The target is a RelE/StbE family mRNA interferase toxin from a type II toxin-antitoxin system of Lactobacillaceae.

Target sequence: MYNIKTTKLFDKRFANLGKYFLLSNDEIKEATEAIKYSIVELQQNGVLPDEYDDHVLEDEPWTGFNEYHVLDDLLVIYYRVDKKKNLRFTTITTHRELRKGNLD

Starting minibinder sequence: MEESIEFTYEQAAILFRLYLAFRKLARKLGLENNPEAKRIKKLLINSAVPFFKEFERLAKKRKQ

Here is the predicted structure of the unmutated complex.
Amino acid sequence: MYNIKTTKLFDKRFANLGKYFLLSNDEIKEATEAIKYSIVELQQNGVLPDEYDDHVLEDEPWTGFNEYHVLDDLLVIYYRVDKKKNLRFTTITTHRELRKGNLD
Amino acid sequence: MEESIEFTYEQAAILFRLYLAFRKLARKLGLENNPEAKRIKKLLINSAVPFFKEFERLAKKRKQ
């Protein structure tokens, strides 16, 4: 079973999705449940269903981080701390923010 | 690893799996902003949430 650790930034954004992102109430509910489910899958299996499109980023400054989709333009960024089966959840973001290289 | 726990998890996940599959299909077809596709996604995730919570509740009772 994998160990999930989150940053303060991830926690703050997850608790306040509507403050940080332009989402309807329905989208906030959808994203919340999709994130919760993705964490359960990662804890149990260490891998996400293909539908999350989880992949390793190859471009700087995010080289080596994992990115997956919880909404069409809402992403979770995490990285693996191998060989300890630890996953560090870095942030929730958008393609636009990620392209700018700013994770705050 | 308890087989009943794995079985319960998979049952709780079935509607989330369907939601994810539909979302991927809608994106592949270029329908991610289509109003009907958005409505169907909403229906799926809204059904998956109560179903998942019911399994979580039942799992807690079984451990008592």
């Amino acid at each position: 079973m994998y160990n999930i650790k989150t940053t303060k930034l991830f926690d703050k954004r997850f608790a306040n999705l509507g403050k940080y992102f332009l989402l309807s109430n329905d989208e906030i509910k959808e994203a919340t449940e999709a994130i919760k489910y993705s964490i359960v899958e990662l804890q149990q299996n260490g891998v996400l269903p293909d539908e999350y499109d989880d992949h390793v980023l190859e471009d700087e400054p995010w080289t080596g981080f994992n990115e997956y989709h919880v909404l069409d333009d809402l992403l979770v960024i995490y990285y693996r701390v191998d060989k300890k089966k630890n996953l560090r959840f870095t942030t929730i973001t958008t393609h636009r923010e990620l392209r700018k290289g700013n994770l705050d | 690893m308890e087989e009943s726990i794995e079985f319960t998890y998979e049952q709780a996940a079935i509607l989330f799996r369907l939601y994810l599959a539909f979302r991927k299909l809608a994106r592949k077809l270029g329908l991610e902003n289509n109003p009907e596709a958005k409505r169907i996604k909403k229906l799926l995730i809204n059904s998956a949430v109560p179903f998942f919570k019911e399994f979580e509740r039942l799992a807690k009772k079984r451990k008592q």

All structures and outcomes described here are predicted by computation; none comes from an experiment.

Problem: What does E32K, in the binder's loop, do to the starting sequence?

Solution: It is predicted to be neutral. Neither version can be placed reliably on the target, so no contacts can be compared. The starting sequence remains the parent sequence, on which the next design is built.

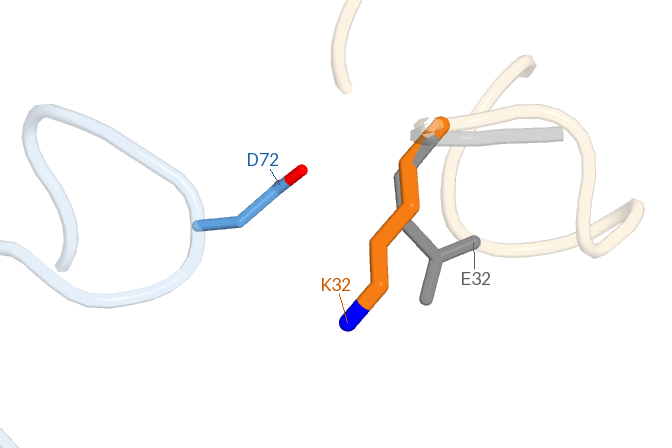
E32K near target D72, with the old side chain in gray, the new one in orange and target residues in blue. These views use one predicted model apiece and draw its polar contacts as dashes; the text counts only contacts that most of the models share.

Problem: How does R23M, in the binder's first helix, compare with the parent sequence?

Solution: Predicted binding is essentially unchanged, and the mutation is not kept. Methionine removes a positive charge, but with the binding mode still uncertain, this says little about the position.

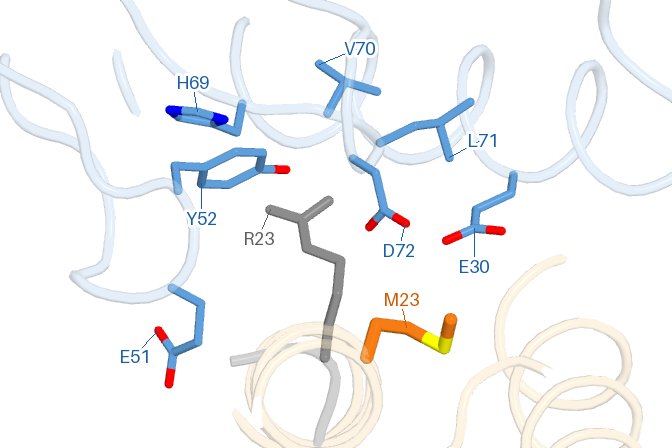
R23M with target residues including H69, V70, L71 and D72.

Problem: Does it matter if L20I exchanges one hydrophobic isomer for another in the first helix?

Solution: It does: the design is predicted to bind more weakly. Isoleucine branches close to the backbone and suits helices less well than leucine, which may contribute, though there is no dependable complex to check.

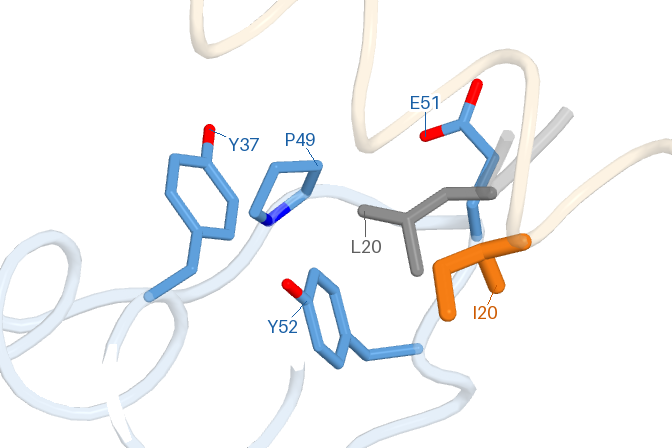
L20I beside target Y37, P49, E51 and Y52.

Problem: What happens when the first helix receives F16T+R17I+K24V?

Solution: The combination is predicted to be deleterious. An aromatic ring and positive charges give way to β-branched residues. The binder's placement remains unresolved, and no single mutation can be blamed.

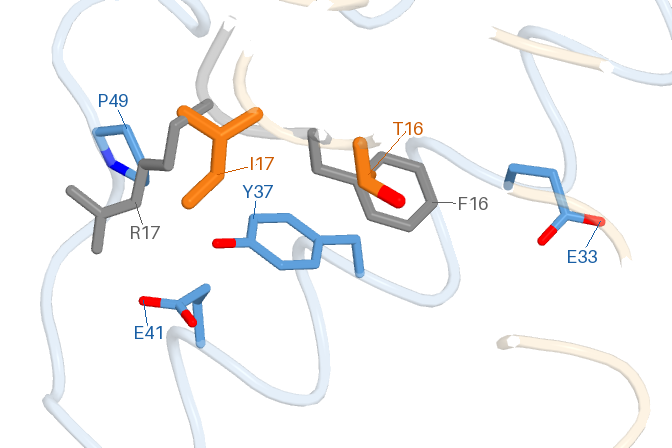
F16T and R17I with target E33, Y37, E41 and P49.

Problem: And what about F16D on its own?

Solution: This is a poorer predicted binder, so the parent sequence stands. A short, charged side chain replaces a large nonpolar one, perhaps removing useful packing surface, but neither model offers trustworthy contacts.

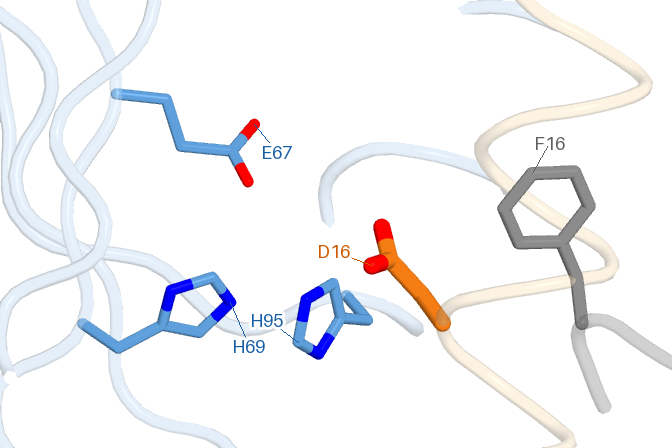
F16D near target E67, H69 and H95, with the old binder overlaid on the new pose.

Problem: How does the binder fare with A13H+E32K+F55Y, spanning the first helix, loop and second helix?

Solution: It is predicted to bind more tightly and becomes the parent sequence. A credible complex now emerges. Binder H13 hydrogen-bonds to target Y37 and E41, and K32 forms a salt bridge with target D72. Binder Y55 rests against target V40 and hydrogen-bonds to Q44.

Histidine and tyrosine supply polar groups that alanine and phenylalanine lack, which plausibly helps fix the orientation. E32K alone was neutral, so at least one other mutation seems necessary, but their shares cannot be separated.

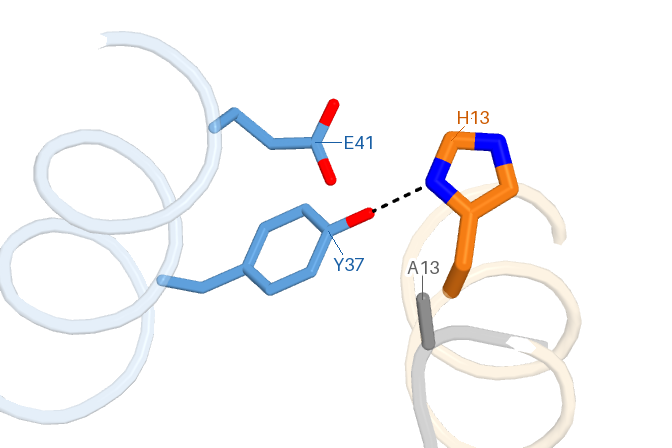
A13H facing target Y37 and E41.

Problem: What does L20D do in the first helix of this parent sequence?

Solution: It is predicted to be severely damaging. Binder L20 lay against target P49, E51 and Y52; with aspartate, the complex is no longer well defined. A likely reason is that a short carboxylate sacrifices packing while bringing negative charge next to target E51.

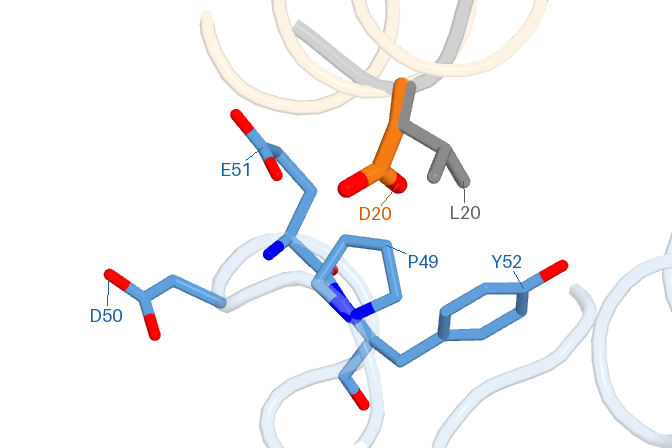
L20D overlaid on the earlier design's pose, with target P49, D50, E51 and Y52.

Problem: What is the effect of A21L+R27L+E56K, which alters both helices?

Solution: The design is predicted to bind far more weakly, and its placement becomes unreliable. In the parent sequence, A21 grazes target E51, R27 grazes target D72, and E56 forms a salt bridge with target K36. E56K could turn that attraction into repulsion, while R27L removes a cation near an acid. Either may matter, as may the added bulk at binder position 21.

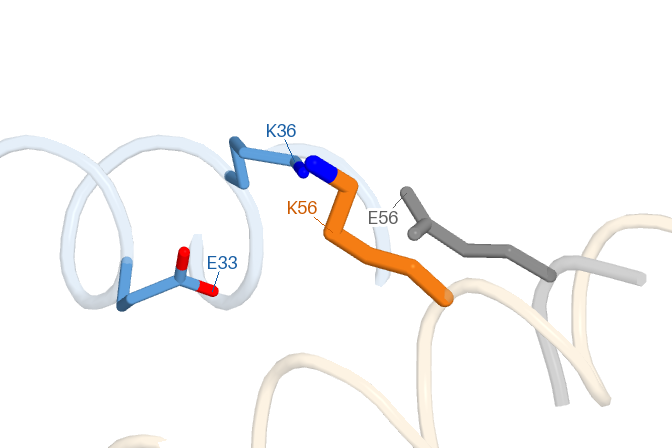
E56K overlaid on the earlier design's pose, near target E33 and K36.

Problem: What follows from placing an aromatic residue in the loop with K32Y?

Solution: The mutation is predicted to be beneficial and is carried forward. The salt bridge from binder K32 to target D72 gives way to tyrosine packing against that residue, while binder K24 gains a salt bridge with target D53. The loop's charge pair thus appears dispensable, and the benefit may come from adjustment elsewhere.

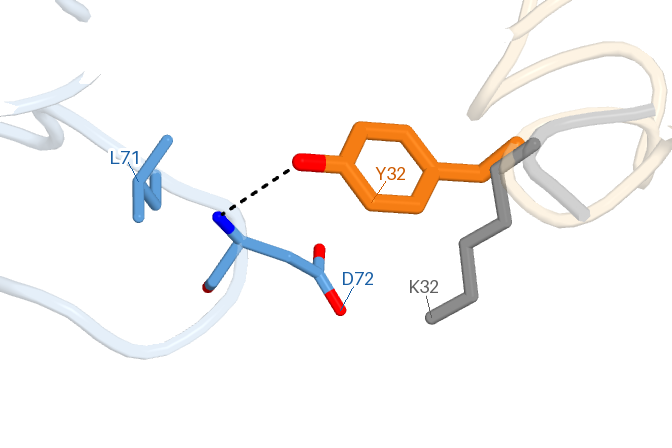
K32Y next to target L71 and D72.

Problem: How does Y19W, a larger ring in the first helix, perform?

Solution: Tryptophan makes a poorer predicted binder. Binder Y19 both touches target E30 and hydrogen-bonds to it. W19 keeps the packing and reaches target A34, but loses the hydrogen bond. Binder K41 also loses its salt bridge and packing with E30, and binder R23 its bond to the backbone of target H69. Extra surface apparently does not repay these polar contacts.

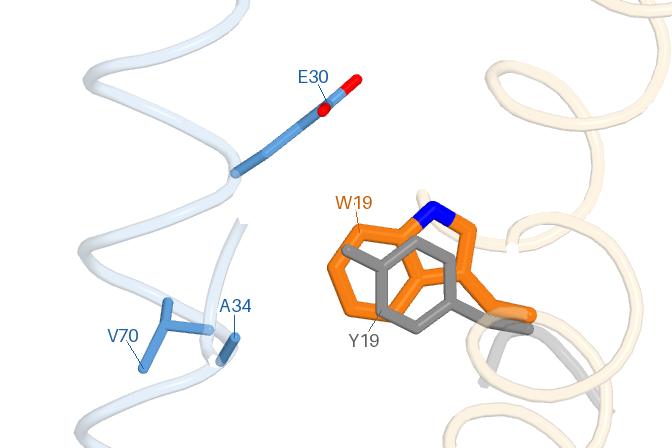
Y19W with target E30, A34 and V70.

Problem: What does I45F do in the second helix?

Solution: It is predicted to be deleterious. Binder I45 leans on target E30, and phenylalanine extends this to E33. Binder H13, R17 and R23 pick up contacts, but R23 loses its hydrogen bond to the target's H69 backbone and binder K41 stops packing against E30. The ring may disturb the fit, although this mixed exchange does not clearly explain the result.

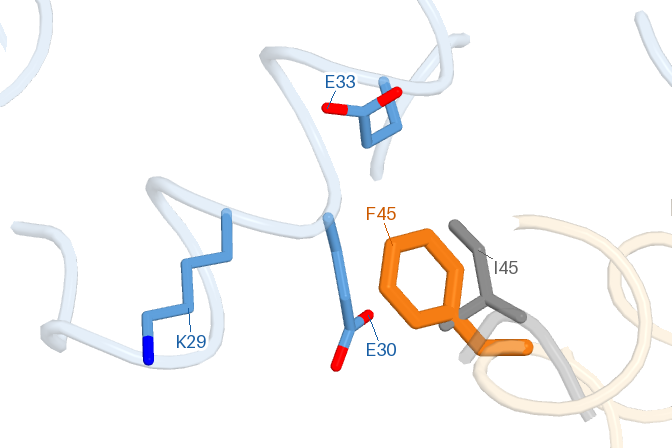
I45F beside target K29, E30 and E33.

Problem: How does R23K+K24L+Y32L, in the first helix and loop, compare with the parent sequence?

Solution: Predicted binding is much weaker. Binder R23 touches target V70 and hydrogen-bonds to the backbones of H69 and V70; lysine retains only the V70 bond. K24L trades a salt bridge with target D53 for packing against E51, while L32 still touches target D72. Binder Y9 also loses its hydrogen bond to target N45. Thinner polar bonding is a plausible cause, though no mutation is isolated.

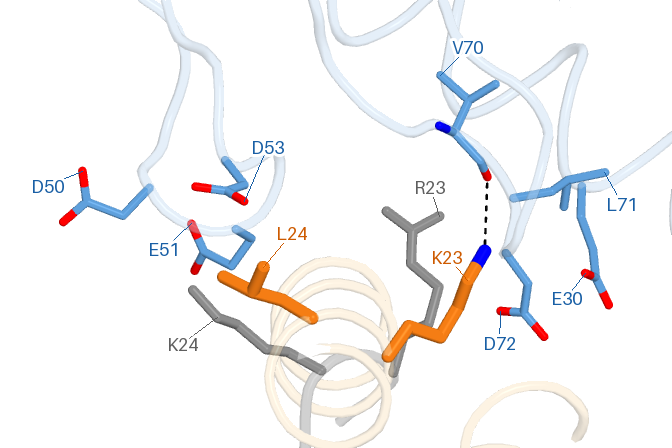
R23K and K24L with target residues including E51, D53 and V70.

Problem: What should we expect from N46L in the second helix?

Solution: The design is predicted to bind more weakly. Neither side chain contacts the target consistently, so the effect is presumably indirect. Binder F16 gains contact with target A34, but Y9 loses its hydrogen bond to target N45, K24 its salt bridge with target D53, and F52 its packing against target V40.

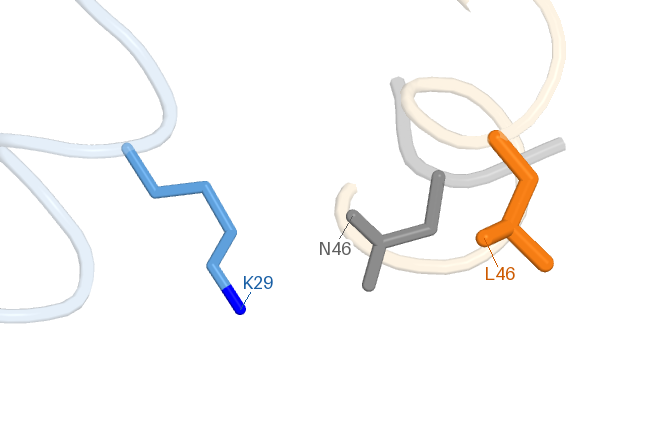
N46L near target K29.

Problem: How does the first helix respond to a neutral polar side chain, L20Q?

Solution: The mutation is predicted to be advantageous and joins the parent sequence. Like leucine, glutamine nestles against target E51 and Y52. Binder R17 and K24 gain packing with E51, and R23 with target L71, although R23 loses its backbone hydrogen bonds and binder K41 its packing against target E30.

Glutamine may suit this partly polar site because it offers reach and an amide, without aspartate's charge or isoleucine's early branching.

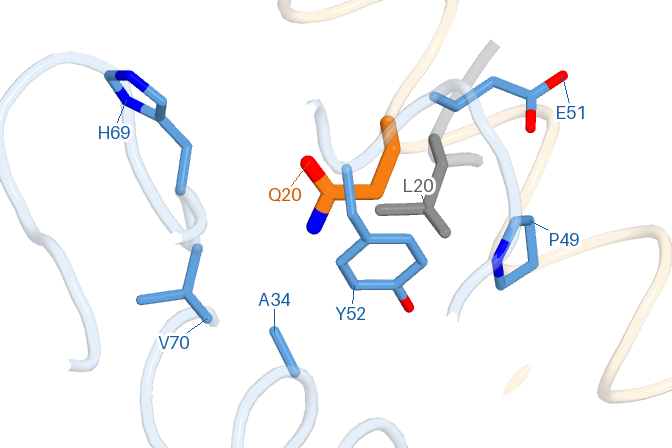
L20Q among target P49, E51, Y52 and V70.

Problem: What happens with F16E+Q20V+E56D, spread over both helices?

Solution: This is a far poorer predicted binder, with no dependable binding mode. In the parent sequence, F16 lies against target E33 and Y37, Q20 against target E51 and Y52, and E56 just brushes target K36. Placing an acid near E33 and shortening Q20 are both suspects. That fits the earlier results at these binder positions without identifying a culprit.

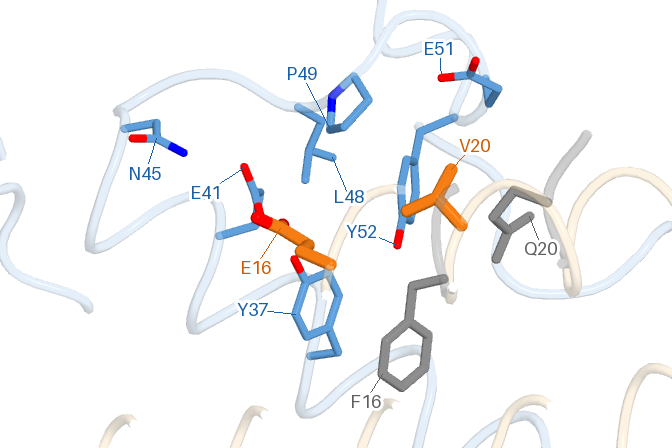
F16E and Q20V overlaid on the earlier design's pose, with target residues including Y37, E41, E51 and Y52.

Problem: What is the result of F52I, which keeps this second-helix position hydrophobic?

Solution: It is predicted to be highly damaging. Binder F52 covers target K36, Y37 and V40, whereas the isoleucine design cannot be positioned with confidence. This patch probably needs the breadth of the ring as well as its nonpolar character.

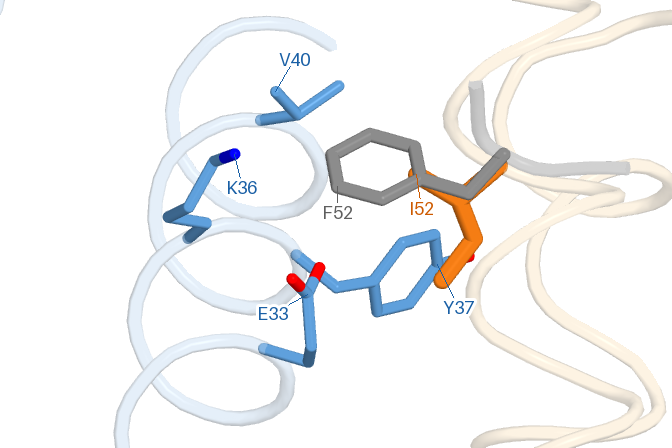
F52I overlaid on the earlier design's pose, beside target E33, K36, Y37 and V40.

Problem: How does A59K, late in the second helix, affect the design?

Solution: Predicted binding becomes far weaker, and the model no longer settles on a complex. Binder A59 has no persistent target contact, so lost interactions do not explain this. A long, charged side chain might crowd the interface edge or disturb the binder's own packing.

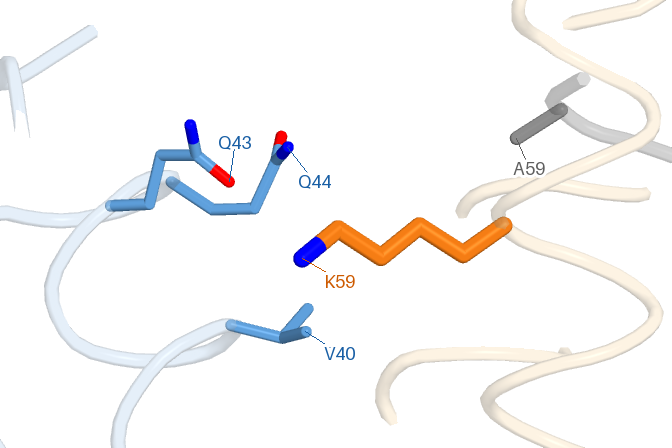
A59K overlaid on the earlier design's pose, near target V40, Q43 and Q44.

Problem: What about I5Y, early in the first helix?

Solution: The mutation is predicted to be strongly deleterious. Neither residue engages the target steadily, and the only contact lost is binder K24's packing against target E51. That hardly accounts for so large an effect.

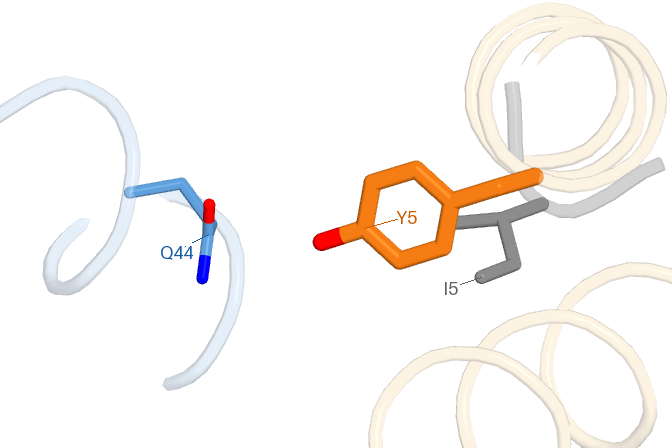
I5Y near target Q44.

Problem: What happens when Y32K returns lysine to the loop?

Solution: The design is predicted to bind more tightly, and the mutation is kept. Both side chains only skim target D72, so the earlier salt bridge from this position does not return. Binder K24 gains a hydrogen bond to the backbone of target E51 and loses packing against D53. Since the opposite swap helped before L20Q, the preference here seems to depend on the surrounding sequence.

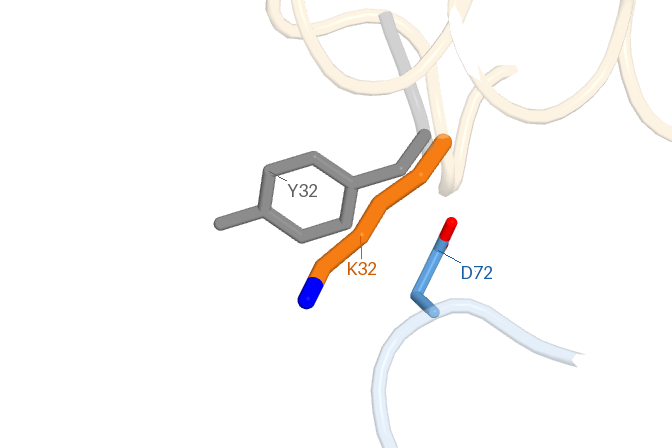
Y32K beside target D72.

This design is the best overall. It carries A13H+L20Q+E32K+F55Y, has a confidently modelled interface, and is a far better predicted binder than the starting sequence.

Final sequence: MEESIEFTYEQAHILFRLYQAFRKLARKLGLKNNPEAKRIKKLLINSAVPFFKEYERLAKKRKQ

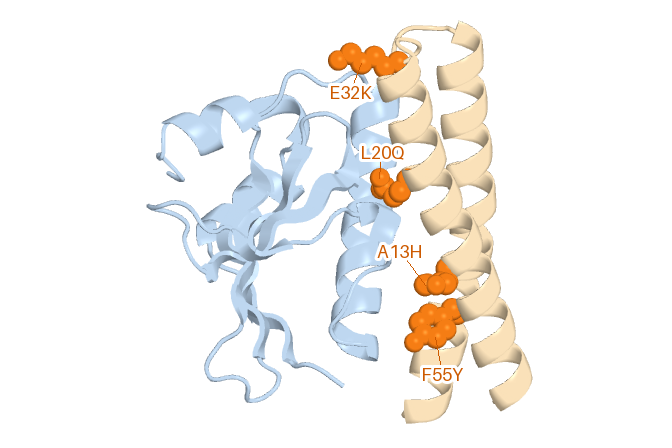
The final complex, with the target in pale blue, the binder in pale orange and side chains that differ from the start as orange spheres.

What, then, does this target want? The predictions favor aromatic packing along its helical face: binder F16 against target E33, A34 and Y37, and binder F52 against target K36, Y37 and V40. Binder I45 and V49 add smaller aliphatic contacts around target E30 and E33.

Around this they favor hydrogen-bonding side chains. Binder Y9 pairs with target E41 and N45, H13 with target Y37, Y19 with target E30, and Y55 with target Q44. Binder position 20 does best with glutamine, which in the final model fits against target E51, Y52 and V70 and bonds to the V70 backbone.

The target's acidic residues are met by long, positive side chains. Binder R17 forms a salt bridge with target E51, K24 with target D53, R23 and R27 with target D72, and K42 with target D26. These roles rest mainly on the modelled structure, and the choice between lysine and tyrosine at binder position 32 depends on context.

On the binder, the predictions argue against acidic or β-branched residues at positions 16 and 20, isoleucine in place of the ring at 52, and extra bulk at 19 and 45. They also advise care with I5, N46 and A59, where mutations weaken predicted binding even though these residues make no lasting contact with the target.